Substitutions in a nanobody against a putative Flavobacteriaceae endonuclease

The target, a putative endonuclease from Flavobacteriaceae or possibly one domain of it: MHFLYIIYSAKADKYYTGESNDVPARIKLHNSHRFLKAFTKAASDWKIKLIFKCENKTDAVFLERYIKRMKSRKFIQKIIERPDILEEILSTR

The starting binder, a nanobody (VHH): DVQLVESGGGLVQPGGSLRLSCAASGFTSSNYTMGWFRQAPGKEREFIGAIFWSDGSTYYAVSEKGRFTISRDNSKNTLYLQMNSLRPEDTAVYYCAARRGRSIRIIPEGYDYWGQGTLVTVSS

This is the structural model for those sequences.
Amino acid sequence: MHFLYIIYSAKADKYYTGESNDVPARIKLHNSHRFLKAFTKAASDWKIKLIFKCENKTDAVFLERYIKRMKSRKFIQKIIERPDILEEILSTR
Amino acid sequence: DVQLVESGGGLVQPGGSLRLSCAASGFTSSNYTMGWFRQAPGKEREFIGAIFWSDGSTYYAVSEKGRFTISRDNSKNTLYLQMNSLRPEDTAVYYCAARRGRSIRIIPEGYDYWGQGTLVTVSS
Repeated sequence: MHFLYIIYSAKADKYYTGESNDVPARIKLHNSHRFLKAFTKAASDWKIKLIFKCENKTDAVFLERYIKRMKSRKFIQKIIERPDILEEILSTR
Repeated sequence: DVQLVESGGGLVQPGGSLRLSCAASGFTSSNYTMGWFRQAPGKEREFIGAIFWSDGSTYYAVSEKGRFTISRDNSKNTLYLQMNSLRPEDTAVYYCAARRGRSIRIIPEGYDYWGQGTLVTVSS
């Protein structure tokens, strides 16, 4: 089972999108700065905004890439408000 | 029509335990998410944790890790919250919430269905 997640830092006022099979562990790594080149090194207060369950890693990676390619804060906020968009994207792929 | 009914609240002494139940009806598939919130006097509703109904995967607020356990009985369509090592600060109305789909939100606006709440009082 694999997940798409969106986290937010109030200190940085930024969102980050990722995928993982263990979201709590991944967020802990973001907040401890264990990723050498991670965008999330800018802050240590990352908190979950959305966790979306995918059937497999392929779907989670597809959604992560889709969201990152859009480069849109407004789109991320729309997903958080209406997560059904993620199911729609997968169903029409 | 979706209905959620909490039960199991009451008065308990500090250090005690309590198990809350939330009976769910009206869902037509297992593609939904349920969660627990609580509201202490004068505060906003606070996220405790949630579960993806289809496979029972859970997520907990960081502050509640270790004392509270969320589980379900799929055959009874019932969600549980096991609360241990209770403190006076846990005094609140506890709410069961649900939404269709397979996502977890930590804010109340992310959920479309709510129970009536069950009062938990932790006092000497």

The site centres on a target strand running from I48 to C54, where hydrophobic residues mix with the lysines K49 and K53. Nearby lie target M1 and F3 and the helical residues P24, I80 and P83. The binder's CDR3 loop pairs with the strand through backbone hydrogen bonds to target I51 and K53, while CDR2 supplies side-chain contacts.

All structures and binding effects here are computed, not measured. Numbering is sequential along each chain and follows no antibody scheme. Substitutions are always in the binder, and both chains have an F52.

Binder Y59, in CDR2, rests against target P24, I48 and I51. Does Y59→F make the starting design a better or a worse binder?

Prediction: Neither; it stays comparable. Phenylalanine meets the same residues, which suggests that the tyrosine hydroxyl adds little on this nonpolar patch. The starting design remains the running best.

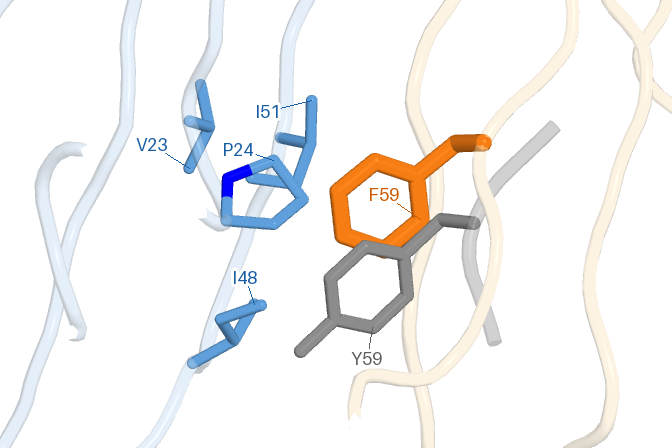
Y59→F, with the old side chain in gray, the new one in orange, and target V23, P24, I48 and I51 in blue. These views use one predicted model apiece and draw its polar contacts as dashes; the text counts only contacts that most of the models share.

Binder R99, in CDR3, only grazes target P83 and D84. Might the R99→G candidate be expected to bind more poorly?

Prediction: Yes, poorer binding is expected. Glycine makes no lasting contact, and binder R105 stops resting on target I80, though it gains a hydrogen bond to the backbone of target E81. Binder R102 gains a salt bridge to target E55, while binder K65 approaches the like-charged target K28. Glycine may loosen the loop and shift how it sits. R99 stays.

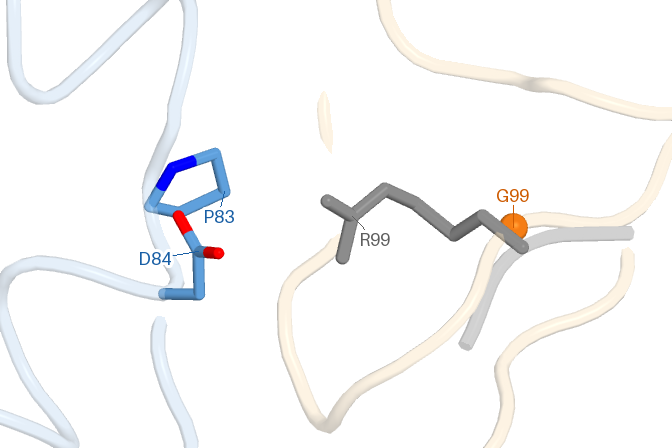
R99→G beside target P83 and D84.

Binder I106, in CDR3, lies against target I48. Imagine a candidate that differs from the running best only by I106→T. How would its affinity compare?

Prediction: Higher affinity. Threonine still touches target I48 and also hydrogen-bonds to its backbone. Elsewhere, binder R102 gains a salt bridge to target E55, binder D55 loses one to target K53, and binder S103 leaves target F52. Threonine may fit this strand edge more comfortably than isoleucine, although the new hydrogen bond need not be the cause. I106→T is carried forward.

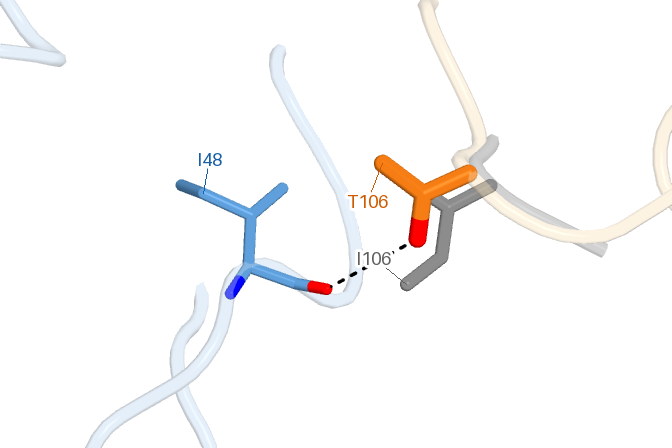
I106→T beside target I48.

In CDR3, binder S103 touches target P83, while binder I107 has no stable partner on the target. Does S103→A + I107→D weaken or strengthen the binder's grip?

Prediction: It strengthens it. A103 keeps the contact with target P83, and D107 finds no steady partner. Binder D55 regains its salt bridge to target K53 and binder S57 meets target M1, while binder R105 loses a hydrogen bond to the backbone of target K49. Alanine may suit the nonpolar proline ring, and aspartate the lysine-bearing strand, but neither can be credited alone. Both join the running best.

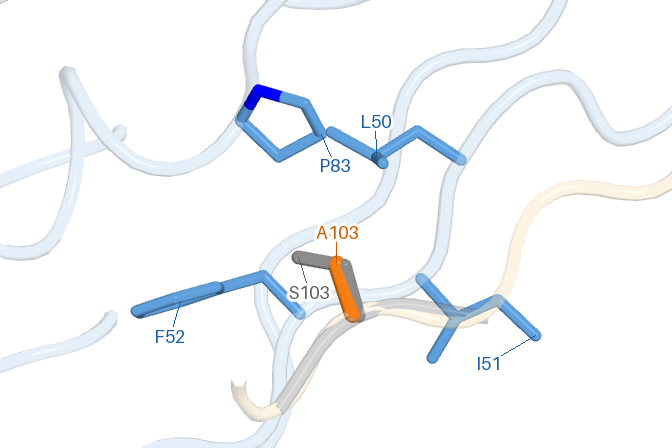
S103→A among target L50, I51, F52 and P83.

Binder F52, in CDR2, sits against target F3, I51 and K53. Binder R105, in CDR3, lies along target L50 and I80 and hydrogen-bonds to the I80 backbone. Is F52→D + R105→Y neutral as far as binding goes?

Prediction: No, it is strongly detrimental. D52 forms a salt bridge with target K53 but gives up F3 and I51. Y105 keeps target L50 and the backbone bond but no longer packs against I80. Among other shifts, binder S54 loses its hydrogen bond to target K53. Replacing a ring with a charge on a hydrophobic patch is a plausible cause, though the tyrosine may contribute. Neither is kept.

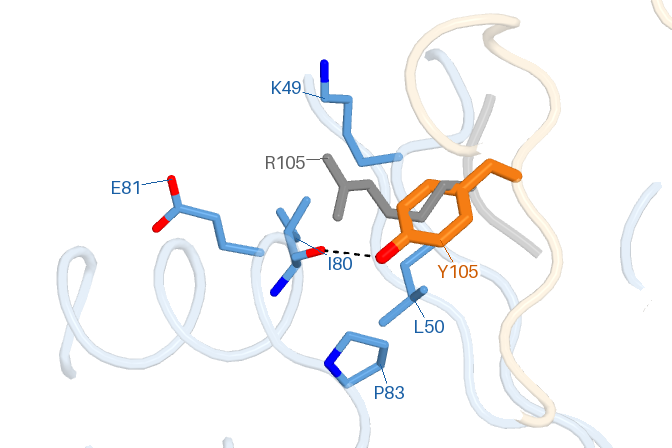
R105→Y with target K49, L50, I80, E81 and P83.

Binder S57, in CDR2, contacts target M1. Would you judge the binder better or worse with S57→T?

Prediction: Neither; the two are comparable. Threonine trades target M1 for a glancing contact with F3, so the M1 contact seems to be worth little. The running best keeps S57.

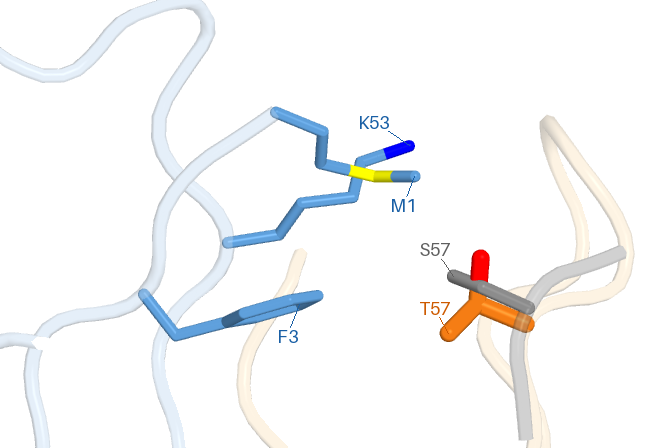
S57→T near target M1, F3 and K53.

Binder D112, in CDR3, makes no sustained contact with the target. Should we expect poorer binding from D112→P?

Prediction: No; binding should be similar. Proline is also clear of the target, and the loop apparently tolerates both the lost charge and the stiffer backbone. The substitution is not adopted.

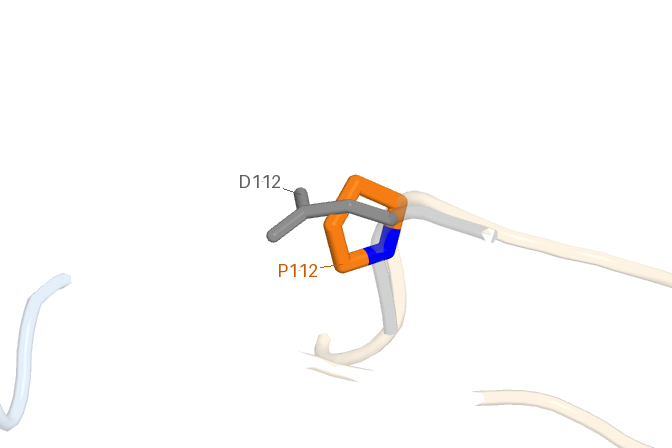
D112→P, with no target residue close enough to be drawn.

Binder T106 touches target I48 and hydrogen-bonds to its backbone. Suppose the only change to the running best is T106→L. How would the affinity compare?

Prediction: Roughly unchanged. Leucine keeps the contact with target I48 but cannot make the side-chain hydrogen bond, so that bond appears dispensable. The contacts do not explain why leucine matches threonine when isoleucine, in an earlier background, falls short. T106 stays.

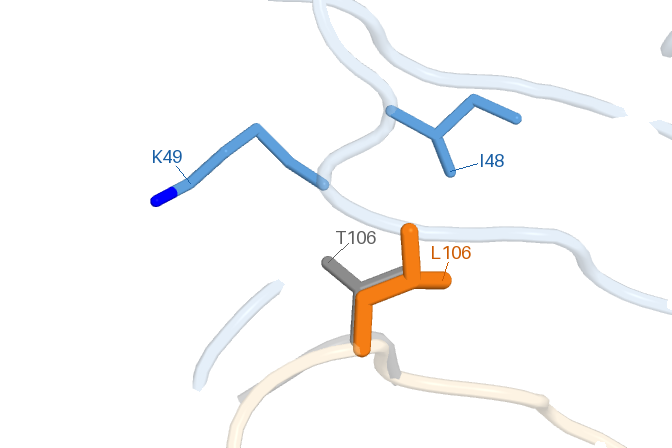
T106→L beside target I48 and K49.

Binder Y59 covers target P24, I48 and I51, and binder R105 meets target L50 and I80. Would Y59→G + R105→S loosen or tighten the grip?

Prediction: Neither; the grip is essentially unchanged. G59 loses the ring's contacts, and S105 retains only the hydrogen bond to the backbone of target I80. Binder T106 shifts its hydrogen bonding from target I48 to K49 and packs there too. Either this compensates, or the two large side chains contribute less than their contacts suggest. The running best stands.

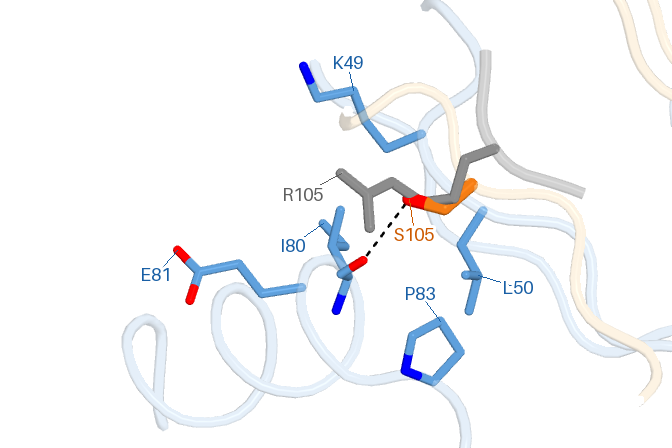
R105→S with target K49, L50, I80, E81 and P83.

Binder D55, in CDR2, touches target M1 and forms a salt bridge with K53, while binder T106 engages target I48. Is D55→L + T106→D a neutral change for binding?

Prediction: Yes, neutral. L55 gives up the salt bridge but lies against target M1, F3 and K53. D106 leaves target I48 for a salt bridge with K49. Binder Y59 also slips off target I48, and binder R99 off target P83. Gains and losses may roughly cancel, and neither substitution is carried forward.

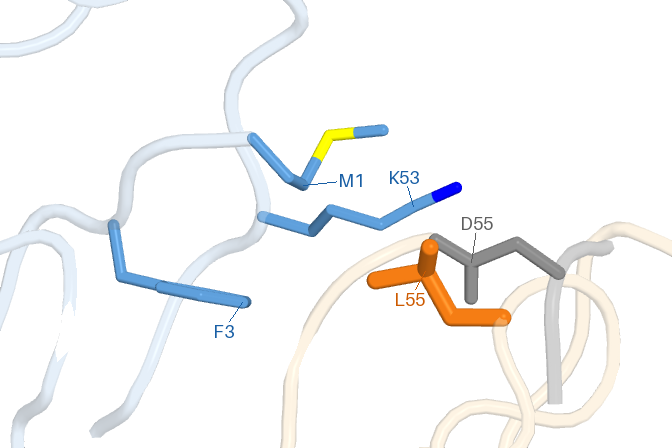
D55→L beside target M1, F3 and K53.

The ring of binder F52 nestles among target F3, I51 and K53. Does F52→N, on its own, make a better or a worse binder?

Prediction: A far worse binder. The candidate cannot be placed reliably on the target, so its contacts are unknown. Small, polar asparagine probably cannot replace a ring that covers two hydrophobic residues and the aliphatic stem of a lysine. Binder F52 stays.

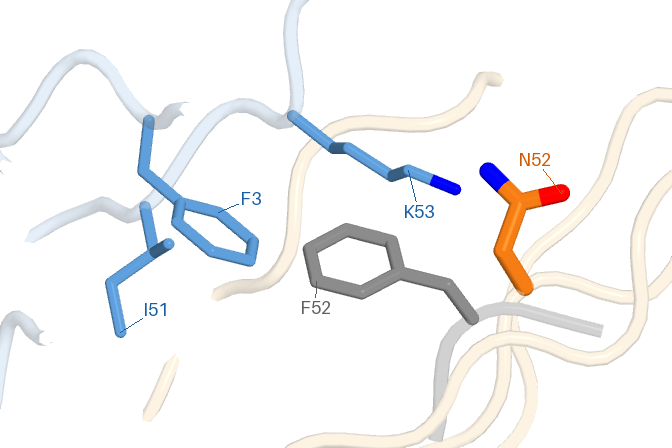
Binder F52→N with target F3, I51 and K53.

Binder R105 stretches across target L50 and I80 and bonds to the I80 backbone. Might the R105→G candidate bind more poorly?

Prediction: No; similar binding is expected. Glycine only brushes target K49 and L50. However, binder T106 gains a backbone-to-backbone hydrogen bond with target K49, and binder D107 a salt bridge to the same lysine. These may offset the lost arginine contacts. The running best is unchanged.

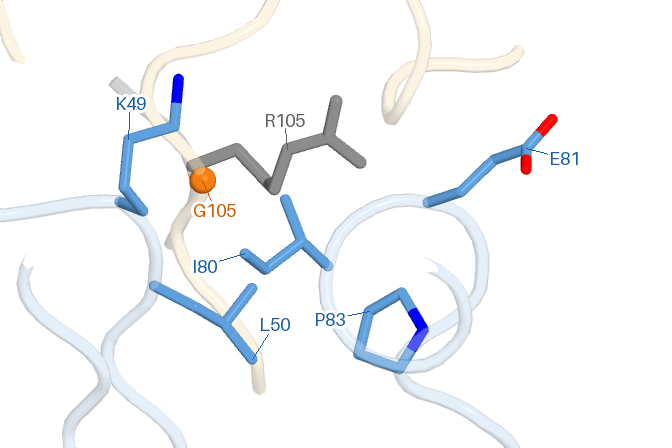
R105→G with target K49, L50, I80, E81 and P83.

Binder F52 contacts target F3, I51 and K53. In CDR3, G101 skims target E87, and I104 pairs its backbone with that of target I51. Picture the running best with F52→N + G101→H + I104→Y. How would its affinity compare?

Prediction: Much lower affinity. No trustworthy bound arrangement emerges. F52→N alone already produces a large predicted loss, so this result says little about the other two substitutions. None is kept.

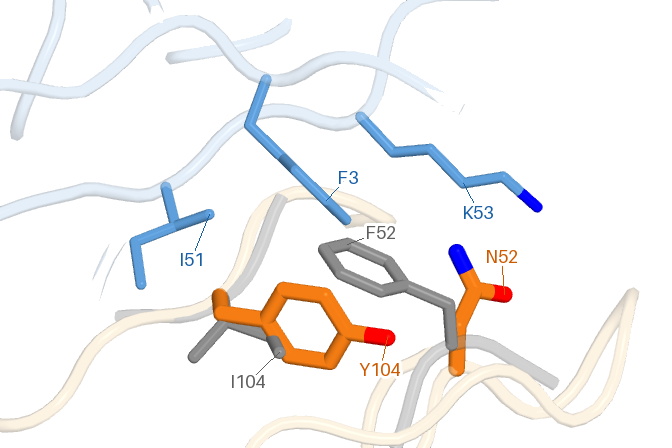
Binder I104→Y and F52→N with target F3, I51 and K53.

Binder Y59 leans on target P24, I48 and I51, binder G101 just reaches target E87, and binder T106 bonds to target I48. Does Y59→N + G101→T + T106→M weaken or strengthen the hold on the target?

Prediction: Neither; the hold is about the same. N59 keeps only target I51, T101 grazes target P83 and D84, and M106 touches target I48 without the hydrogen bond. Binder R102 loses some contact with target K53, while binder R99 gains a bond to the backbone of target E81. Positions 59 and 106 again look tolerant. The running best stands.

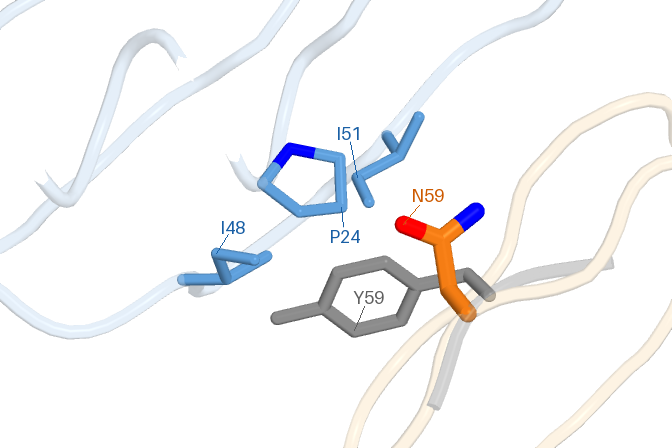
Y59→N beside target P24, I48 and I51.

Binder T33, in CDR1, has no regular contact with the target. Binder S57 touches target M1, and binder R105 meets target L50 and I80. Is T33→V + S57→T + R105→L neutral for binding?

Prediction: No, it is beneficial. V33 stays off the target, and T57 lightly brushes target M1 and F3. L105 gives up target I80 and settles against L50 and P83, a nonpolar surface that should suit leucine. Binder T106 gains a backbone hydrogen bond with target K49, and binder D107 a salt bridge to it.

Those K49 links also appear with the neutral R105→G, and S57→T alone is neutral, so leucine packing is a reasonable explanation. Still, no candidate isolates it, and V33 could act indirectly. All three substitutions enter the running best.

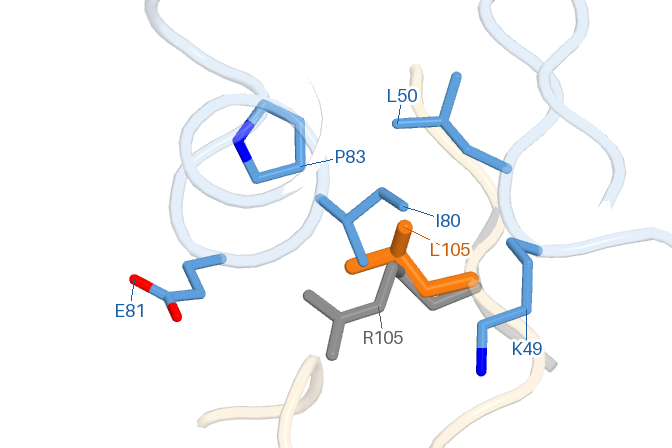
R105→L with target K49, L50, I80, E81 and P83.

In CDR2, binder S54 hydrogen-bonds to target K53, and binder Y59 now rests on target P24 and I51. Does S54→E + Y59→A yield a better or a worse binder?

Prediction: Neither; it remains comparable. E54 forms a salt bridge with target K53, while A59 hardly reaches target I51. Binder T57 and V62 pick up contacts with target F3 and I48, respectively. The salt bridge may add little over the hydrogen bond, or may balance a small loss at position 59. Neither substitution is adopted.

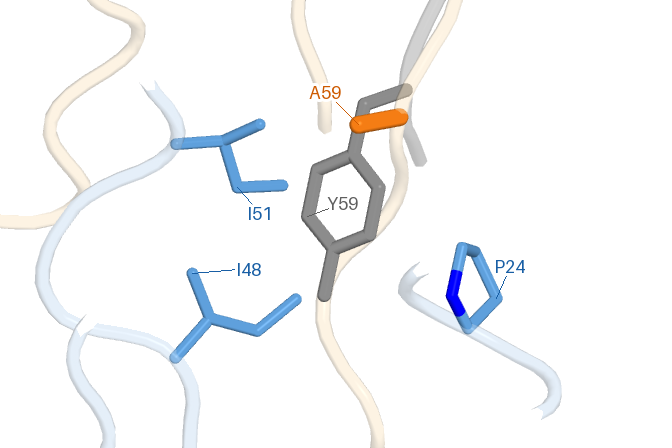
Y59→A beside target P24, I48 and I51.

Binder F52 spans target F3, I51 and K53, and binder Y59 touches target P24 and I51. Would you expect F52→L + Y59→W to bind more poorly?

Prediction: Yes, binding should be poorer. L52 holds only target K53, although W59 spreads over target V23, P24, I48 and I51. Binder S54 loses its hydrogen bond to target K53, and binder R102 its backbone pairing with that residue. Given the tolerance of position 59 elsewhere, the likelier cause is that leucine lacks the ring's reach, though the two substitutions are not separated. Neither is kept.

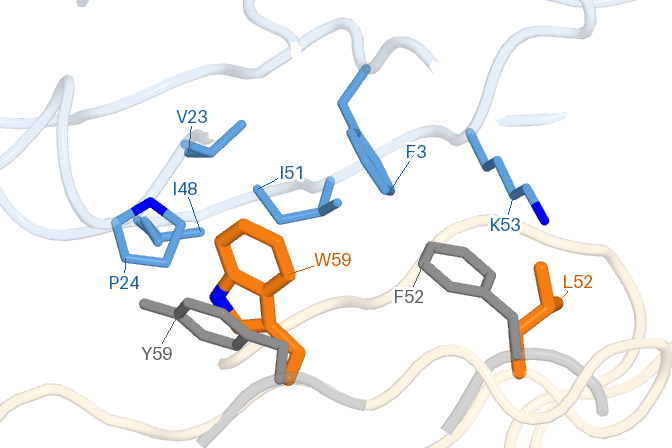
Binder Y59→W and F52→L with target F3, V23, P24, I48, I51 and K53.

The best design overall carries T33→V + S57→T + S103→A + R105→L + I106→T + I107→D. It is predicted to bind far better than the starting design, and its interface is modelled with confidence.

Its sequence: DVQLVESGGGLVQPGGSLRLSCAASGFTSSNYVMGWFRQAPGKEREFIGAIFWSDGTTYYAVSEKGRFTISRDNSKNTLYLQMNSLRPEDTAVYYCAARRGRAILTDPEGYDYWGQGTLVTVSS

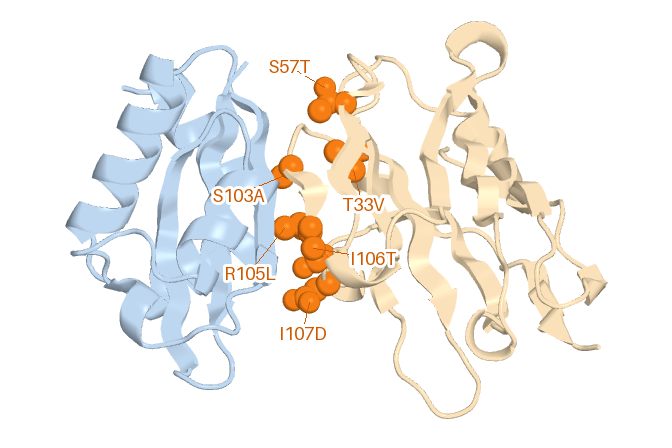
The whole final complex, with the target in pale blue, the binder in pale orange, and the side chains that differ from the start as orange spheres.

Against this target, the predictions favor phenylalanine at binder position 52, covering target F3, I51 and K53. They also favor a CDR3 that runs along the target strand, with the backbones of binder R102, I104 and T106 paired to target K53, I51 and K49, respectively. At position 106, threonine is preferred to isoleucine, though leucine does about as well as threonine.

Around that core, the favored design places nonpolar A103 and L105 against target P83, with L105 also on target L50. Acidic D55 and D107 face target K53 and K49, and binder R102 pairs with target E87. Support for A103, L105 and D107 comes only from combined substitutions, and the D55 salt bridge appears replaceable. Binder positions 57, 59 and 112 look permissive.

The predictions argue against glycine at binder position 99, despite the slight contact its arginine makes, and above all against giving up binder F52. Every candidate with aspartate, asparagine or leucine there is predicted to bind worse, even when it gains a salt bridge or broader contact nearby.